# Designing a minibinder for a Sphingobacterium helix-turn-helix protein

The target is a helix-turn-helix protein from Sphingobacterium.

Target sequence: MNKYLHCEGCFDISAKPKECRQPCLHDAFRYLVDKITDSSEQIKALILRKLPDPPLELVHSKEVCRYVGIVSKTLYRCEKQGLILPFKKDHTGKYFLHTDMVAFKKKYHHLAD

Starting binder sequence: SEMLKIIEKFKKKKFKEIDPLIKKFKKEIKELDKSDESPSVKEVKKIIIEKDIKKLKIQRKEIDELVKKFKKMAN

Predicted complex (target, then binder):
Amino acid sequence: MNKYLHCEGCFDISAKPKECRQPCLHDAFRYLVDKITDSSEQIKALILRKLPDPPLELVHSKEVCRYVGIVSKTLYRCEKQGLILPFKKDHTGKYFLHTDMVAFKKKYHHLAD
Amino acid sequence: SEMLKIIEKFKKKKFKEIDPLIKKFKKEIKELDKSDESPSVKEVKKIIIEKDIKKLKIQRKEIDELVKKFKKMAN
């Protein structure tokens, strides 16, 4: 339950206050202190975050074909089946995540067995 | 007033947490640009770091605006 209900509308930068014409200054003070303190959990998460490991590496579709041992037509069919999806496509070609390529090779060879 | 002094103290303390993180993440981008990682790895990691910086900047801006609004209410 929001214990500062009559003050919250006054602090909403993007909205008009509807139910709070003259908020108690003490309640507004408490709301602001709590708001500042609550953001600390998000900051703690950012302090502790790590970028993914192994490296997030993109590989061109030609490299995927070489690594897996397939031709581009086969890769295209697997994309349509959802067995592997590209990460991005631009004017230089289609690119896949290295980790997706490794996982795809394992799945593909198991299916070929 | 005492309330204003306390609010400014809380804001300054929070910014002392946020601002070093923004600086750290900007440094991480500079180090990433210099690294031997492939261009595609650099691009993905840079996007992640830039989103984290944006989250911090949004929090910082919101706090600054709320403190300004409180000061107007206290006057």

All structures here are computed, and every change in binding is a model's prediction for that variant, not a measurement.

## 1. Are S40K and K45I predicted to let the binder engage the target more strongly?

No, about as strongly, so the parent sequence (the best design so far) stays. Both substitutions lie in the binder's second helix. S40 grazes target E57, but K40 finds no lasting partner. Binder K45 rests against target L51, whereas the shorter I45 only brushes L51 and P54. Elsewhere, binder K14 gains a hydrogen bond to target S39 but loses target I43, so gains and losses may cancel.

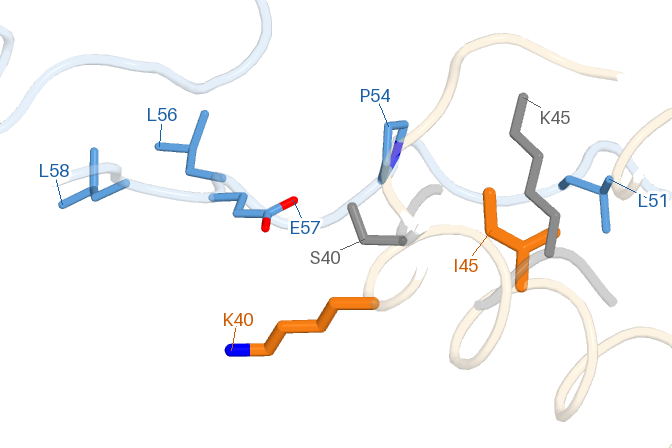
K45I and S40K near target L51, P54 and E57, with old side chains gray, new ones orange and target residues blue. Each close-up shows one of several predicted models, with close polar atoms joined by dashes; some don't hold up in repeat predictions, and the text doesn't count them.

## 2. Should I expect S40W and V41Y to leave binding intact, or change it?

Expect them to leave it intact, and neither is kept. At the start of the second helix, both new rings lie against target P54, replacing contacts with target E57. Aromatic rings generally suit proline, but binder E62 loses its salt bridge to target K35 and binder I18 leaves target I43, perhaps offsetting any benefit.

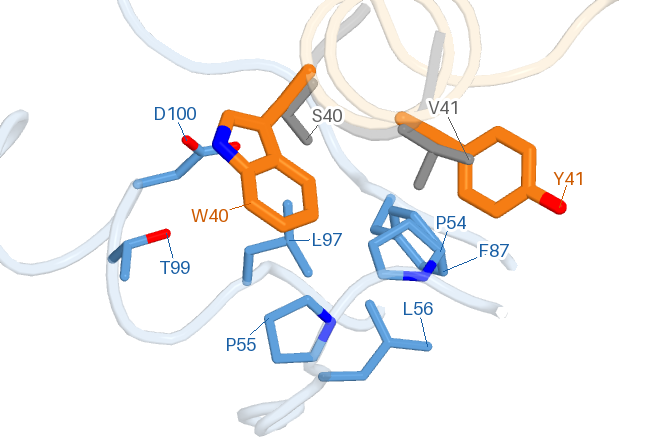
S40W and V41Y near target P54, P55 and L56, with the old binder overlaid on the new pose.

## 3. Good or bad for predicted binding: L21R with D52T?

Bad, and the parent sequence stands. In the binder's first helix, L21 touches target I47. In the second, D52 lies against target L46 and forms a salt bridge with target R49. The variant cannot be placed reliably, so its contacts are unknown. Putting a charge beside a hydrophobic residue could be costly, as could removing the salt bridge.

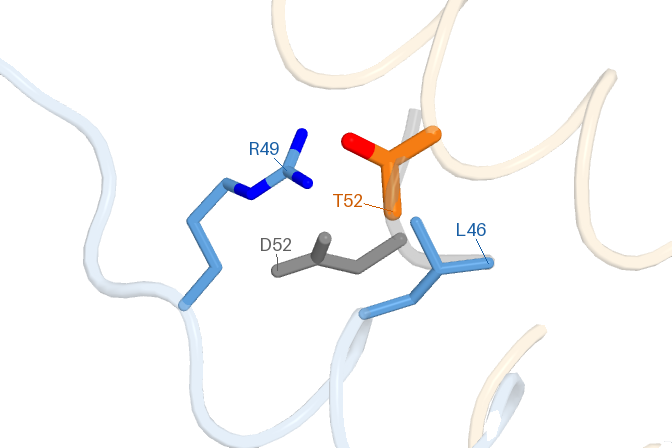
D52T beside target L46 and R49.

## 4. Would K14R be expected to hurt how this binder sticks to the target?

No, it likely has no real effect, and it is not adopted. K14, in the binder's first helix, lies across target I36 and I43 and hydrogen-bonds to target S40. Arginine keeps the long chain and positive charge, which may explain the tie, although the variant's pose is too uncertain to confirm that.

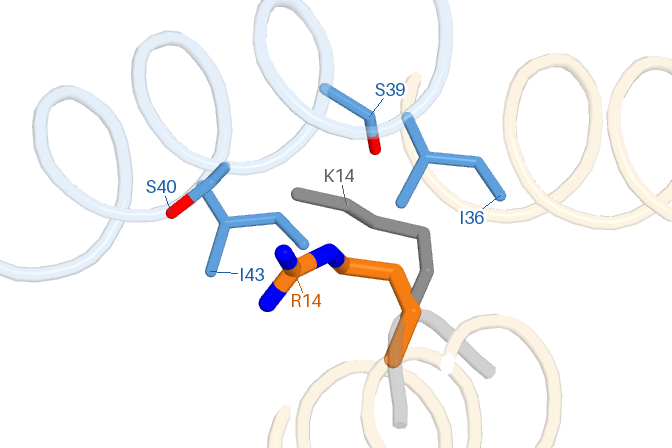
K14R among target I36, S39, S40 and I43.

## 5. Is it correct to say that D52I outperforms the parent sequence in predicted binding?

Incorrect; it underperforms and is dropped. Isoleucine might seem to suit neighboring target L46, but it cannot replace the aspartate's salt bridge to target R49. No dependable pose emerges. Still, this substitution comes alone, and both it and the earlier D52T variant fare worse, suggesting that the negative charge matters.

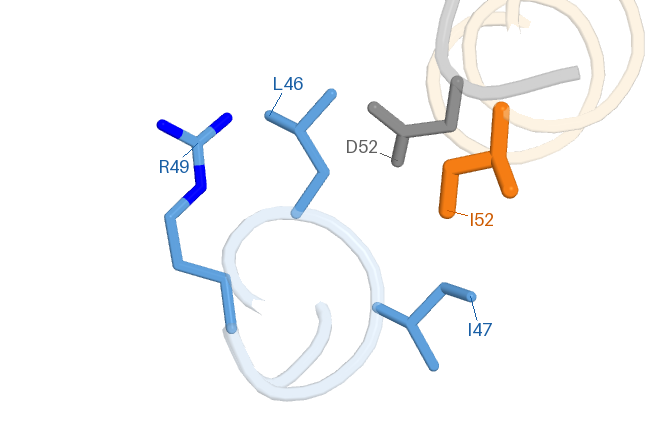
D52I near target L46, I47 and R49.

## 6. Will L66I and K69V let the binder engage the target more strongly in the model?

No, less strongly, so both are discarded. Late in the binder's second helix, L66 touches target F11 and L32, and K69 also reaches F11. Isoleucine and valine branch close to the backbone and favor helices less, so they might weaken this segment or fit it poorly. Without a trustworthy pose, that remains conjecture.

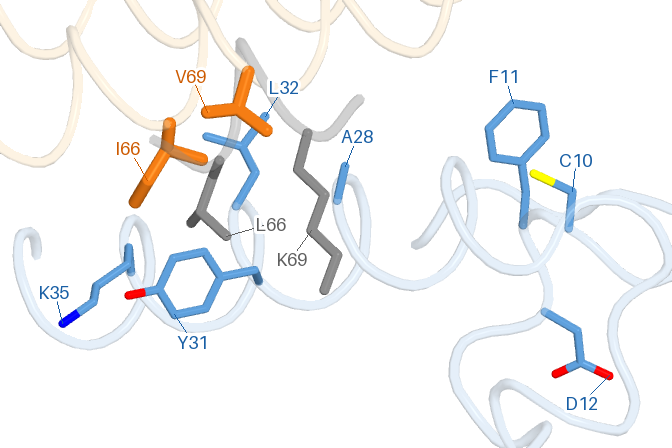
L66I and K69V near target F11, L32 and K35.

## 7. Should I expect Q59Y to preserve binding, or alter it?

Expect it to preserve binding, with no gain to carry forward. Q59, midway along the binder's second helix, leans on target Q42 and hydrogen-bonds to it. Tyrosine is bulkier but can also form hydrogen bonds. The model cannot settle on a placement, so whether it fills the same role is unknown.

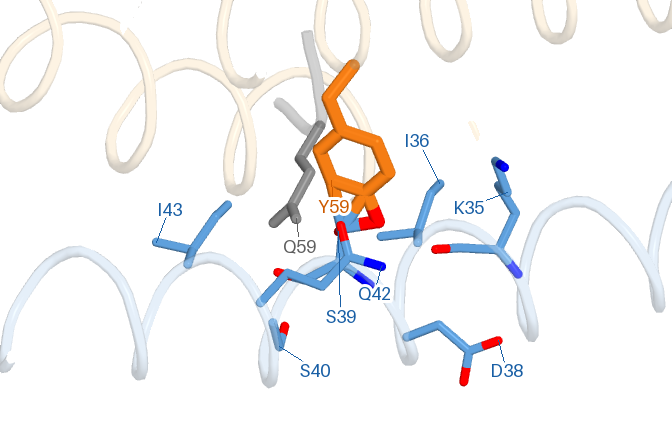
Q59Y near target S39, Q42 and I43.

## 8. Is K14L good or bad for predicted binding?

Good, and this variant becomes the parent sequence. Leucine gives up the lysine's hydrogen bond to target S40 and nestles against target I36, S39, S40 and I43. Binder Q59 gains a hydrogen bond to target S39, while binder E28 loses its salt bridge to target R49. Since arginine brought no gain here, the two target isoleucines probably prefer a compact hydrophobic neighbor to a charged one.

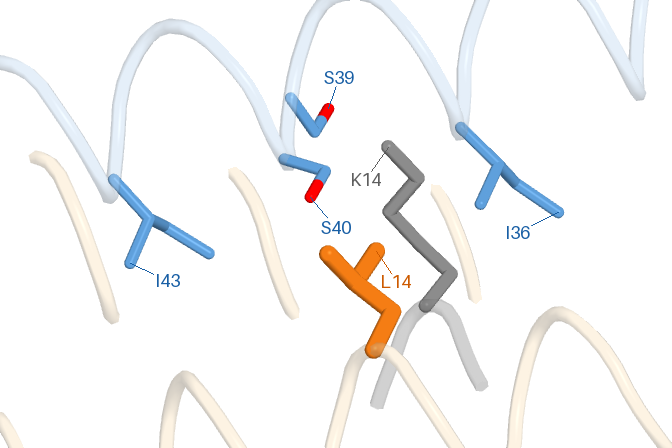
K14L against target I36, S39, S40 and I43.

## 9. Would L56Y hurt how this binder sticks to the target?

Yes, it is predicted to hurt, so the leucine stays. Binder L56, in the second helix, makes a leucine-to-leucine contact with target L46. Tyrosine's larger ring and polar tip may not fit there, though the variant yields no reliable structure to check.

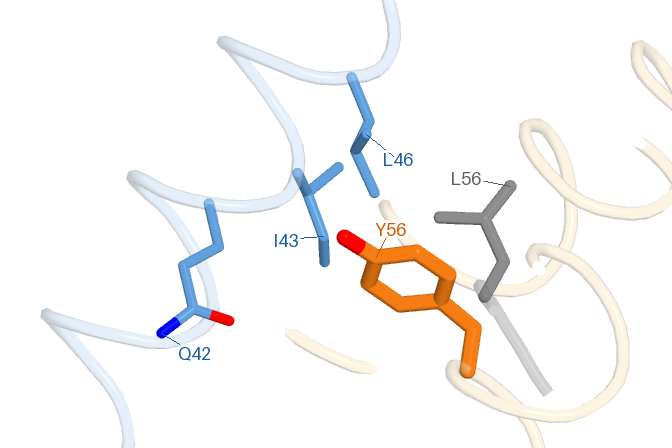
L56Y near target Q42, I43 and L46.

## 10. Is it correct that the variant with I6W and K51Q beats the parent sequence in predicted binding?

Incorrect; it falls behind and is set aside. In the binder's first helix, W6 meets target F29 just as I6 does. In the second, neither K51 nor Q51 holds a consistent contact with the target. These contacts do not explain the decline.

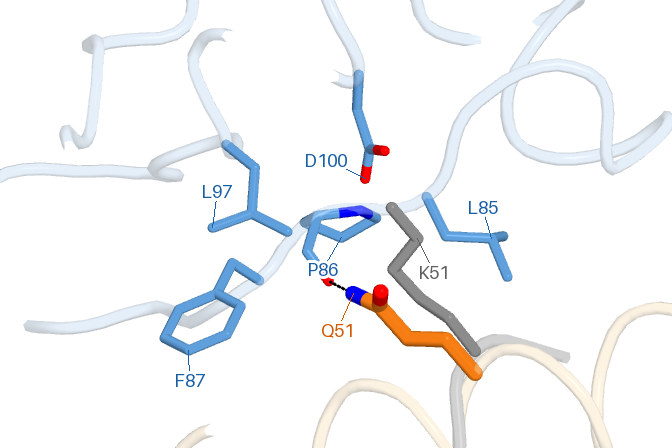
K51Q near target L85, F87 and D100.

## 11. Are F10M and I49L expected to let the binder engage the target more strongly?

Yes, more strongly, and both enter the parent sequence. M10, in the first helix, keeps the phenylalanine's contacts with target V33 and I36. L49, in the second, stays against target L51, and binder I7 newly reaches target V33. Flexible methionine may settle more closely, and leucine suits a helix better than isoleucine, but their contributions cannot be separated.

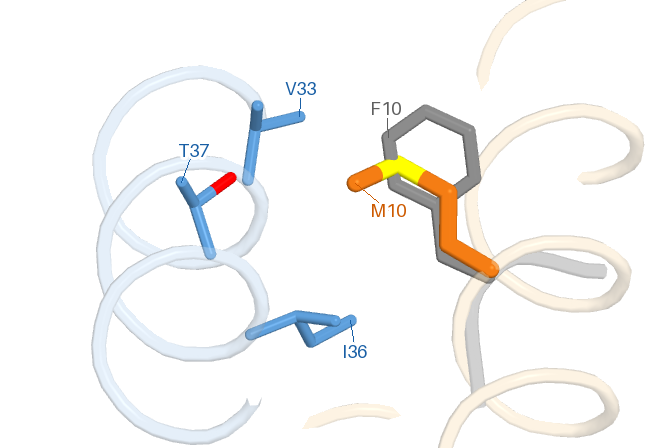
F10M beside target V33, I36 and T37.

## 12. Should I expect E62Q and F70Y to leave binding as it is, or change it?

Expect it to stay about as it is, so neither is retained. Both sit late in the second helix. Neutral Q62 loses the glutamate's salt bridge to target K35 and only skims that residue. Y70 keeps the phenylalanine's place among target F11, L25, A28, F29 and L32. The site seems to tolerate a hydroxyl, and binder L66's new contact with K35 may help make up for the lost bridge.

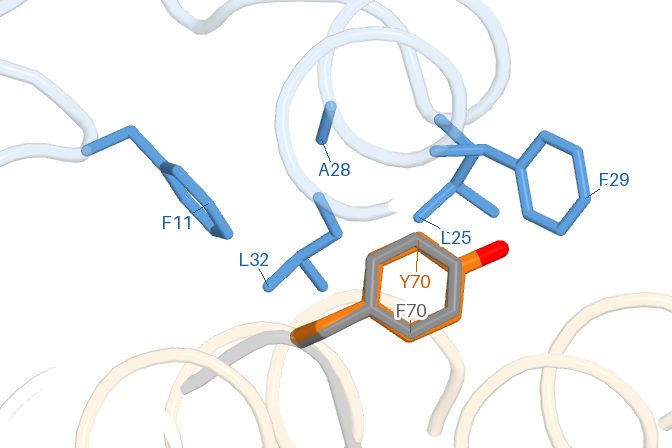
F70Y among target F11, L25, A28, F29 and L32, with the old binder overlaid on the new pose.

## 13. Good or bad for modelled binding: I6T with S38D?

Neither good nor bad, and the parent sequence is unchanged. The smaller T6 still touches target F29, suggesting that this position does not need much bulk. In the loop between the binder's helices, S38 touches target F87, whereas D38 has no stable partner. Binder E17 picks up target I43, possibly compensating.

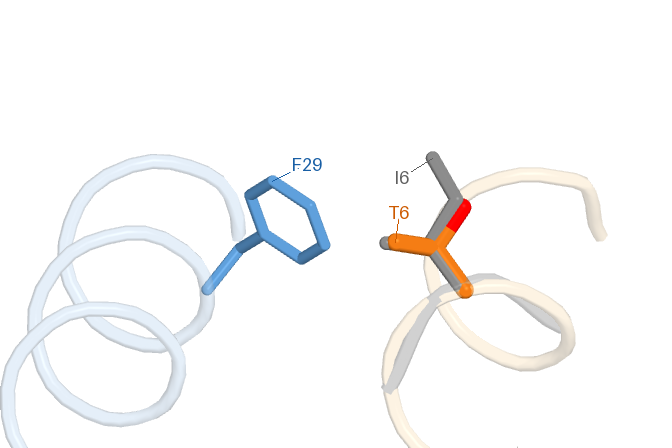
I6T beside target F29, with the old binder overlaid on the new pose.

## 14. Would S40E and K55Q be expected to hurt the binder's hold on the target?

No, they are predicted to help a great deal, and both are carried forward. In the second helix, binder S40 has no regular partner, but E40 lies against target P54. Binder K55 only grazes target Q42, while Q55 rests on target G82 and L85 and hydrogen-bonds to the backbone of G82 and L83. Binder E17 also gains a hydrogen bond to target S40, and both E17 and binder L21 reach target I43.

Exposed backbone suits a glutamine amide, and the binder seems to settle across a broader surface. The P54 contact alone is an unlikely explanation, since W40 also made it in a variant that brought no gain.

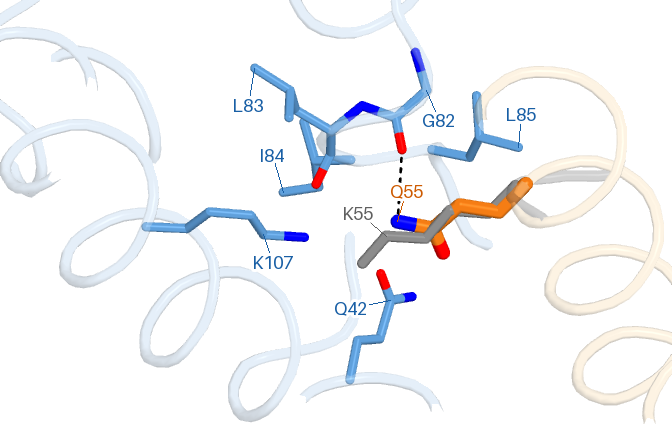
K55Q near target G82, L83 and L85, with the old binder overlaid on the new pose.

## 15. Is it correct that the variant with Q55G and A74V outdoes the parent sequence in computed binding?

Correct; it comes out ahead and becomes the parent sequence. G55 gives up the glutamine's hydrogen bonds and only lightly touches target G82 and L85. Near the binder's C-terminus, V74 sits against target L25, which alanine scarcely reaches. The added hydrophobic contact may help, or glycine may leave room for a closer approach. Either way, those hydrogen bonds appear dispensable, and losing the lysine at position 55 may have mattered more than gaining glutamine.

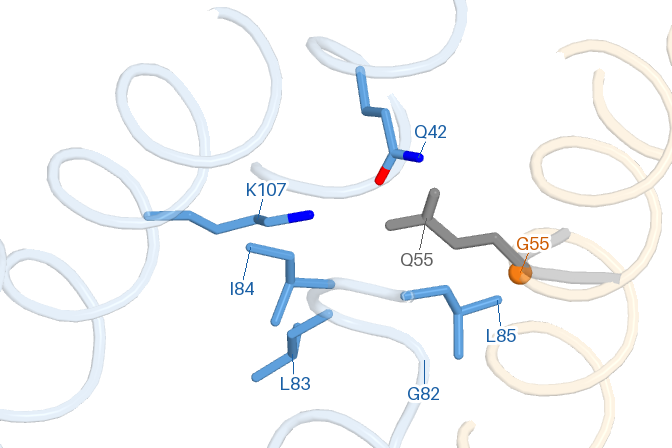
Q55G near target G82, L83 and L85.

## 16. Are L49I and K51E predicted to make the binder engage the target more strongly?

No, far less strongly, and both are rejected. In the second helix, I49 touches target L51 as leucine does. Binder K51, by now resting on target L85 and forming a salt bridge with target D100, becomes a glutamate with no lasting contact. Repulsion from D100 is a plausible cause, though the charge reversal is not tested alone. Binder E40 also loses target P54, and binder F25 loses target L46.

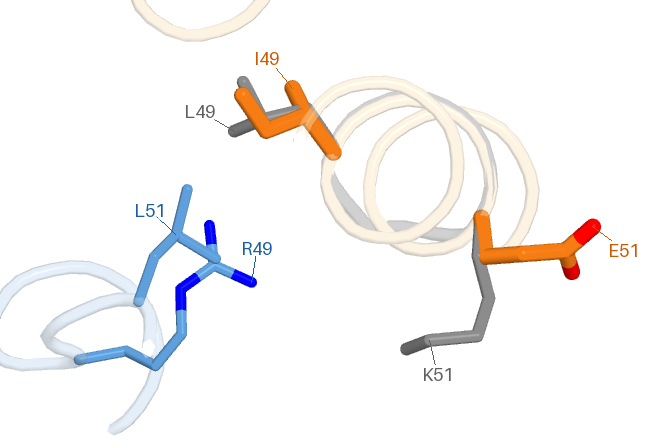
K51E and L49I, shown with target R49 and L51 and the old binder overlaid on the new pose.

## 17. Should I expect I7V and L49I to leave binding intact, or change it?

Expect a change for the worse, so the parent sequence stays. In the first helix, the shorter V7 keeps target F29 and L32 but no longer reaches V33. I49 still touches target L51, yet binder E40 again loses target P54, hinting that L49I shifts the fit. The milder decline here suggests that K51E added to the previous trial's loss.

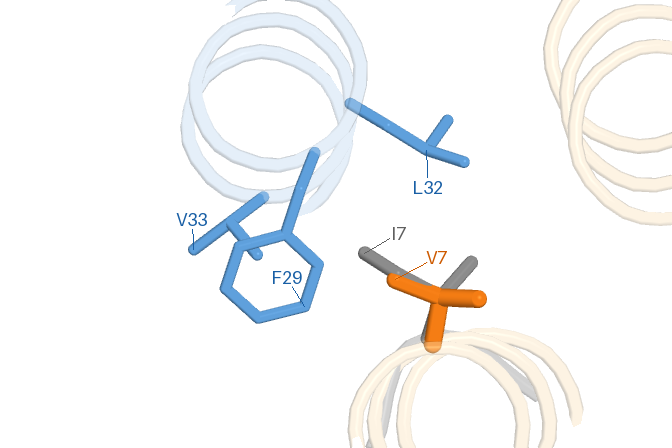
I7V near target F29, L32 and V33.

## What does this target want from a binder?

The best design comes from trial 15 and carries F10M, K14L, S40E, I49L, K55G and A74V. It is predicted to bind far better than the start, with a confidently modelled interface.

Final binder sequence: SEMLKIIEKMKKKLFKEIDPLIKKFKKEIKELDKSDESPEVKEVKKIILEKDIKGLKIQRKEIDELVKKFKKMVN

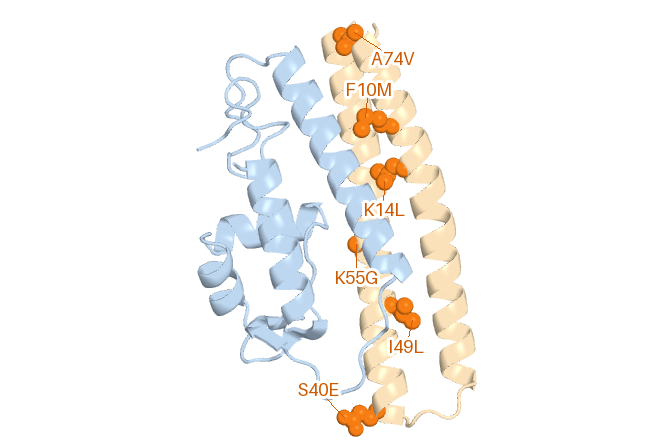
The final complex, with the target pale blue, the binder pale orange and side chains that differ from the start as orange spheres.

The predictions favor hydrophobic side chains along the target's helices. Binder M3, I7, M10, L66, F70 and V74 cover the stretch from target L25 to I36, while binder L14, I18, L21, F25 and L56 continue from target I36 to L46. Leucine at binder position 14 is the clearest individual gain. Binder V44, I48 and L49 meet the target loop from L51 to L56, with I48 also reaching target F87 and L97.

The favored charges are an aspartate at binder position 52, facing target R49, and a lysine at 51, facing target D100. Binder E62's salt bridge to target K35 looks less important. Glutamate at binder position 40 and glycine at 55 are favored too, though each arrived with another substitution.

The predictions argue against isoleucine at binder position 52 and tyrosine at 56. On evidence from paired substitutions only, they also discourage removing or reversing the charge at 51, shortening I7, returning to isoleucine at 49, and combining L66I with K69V.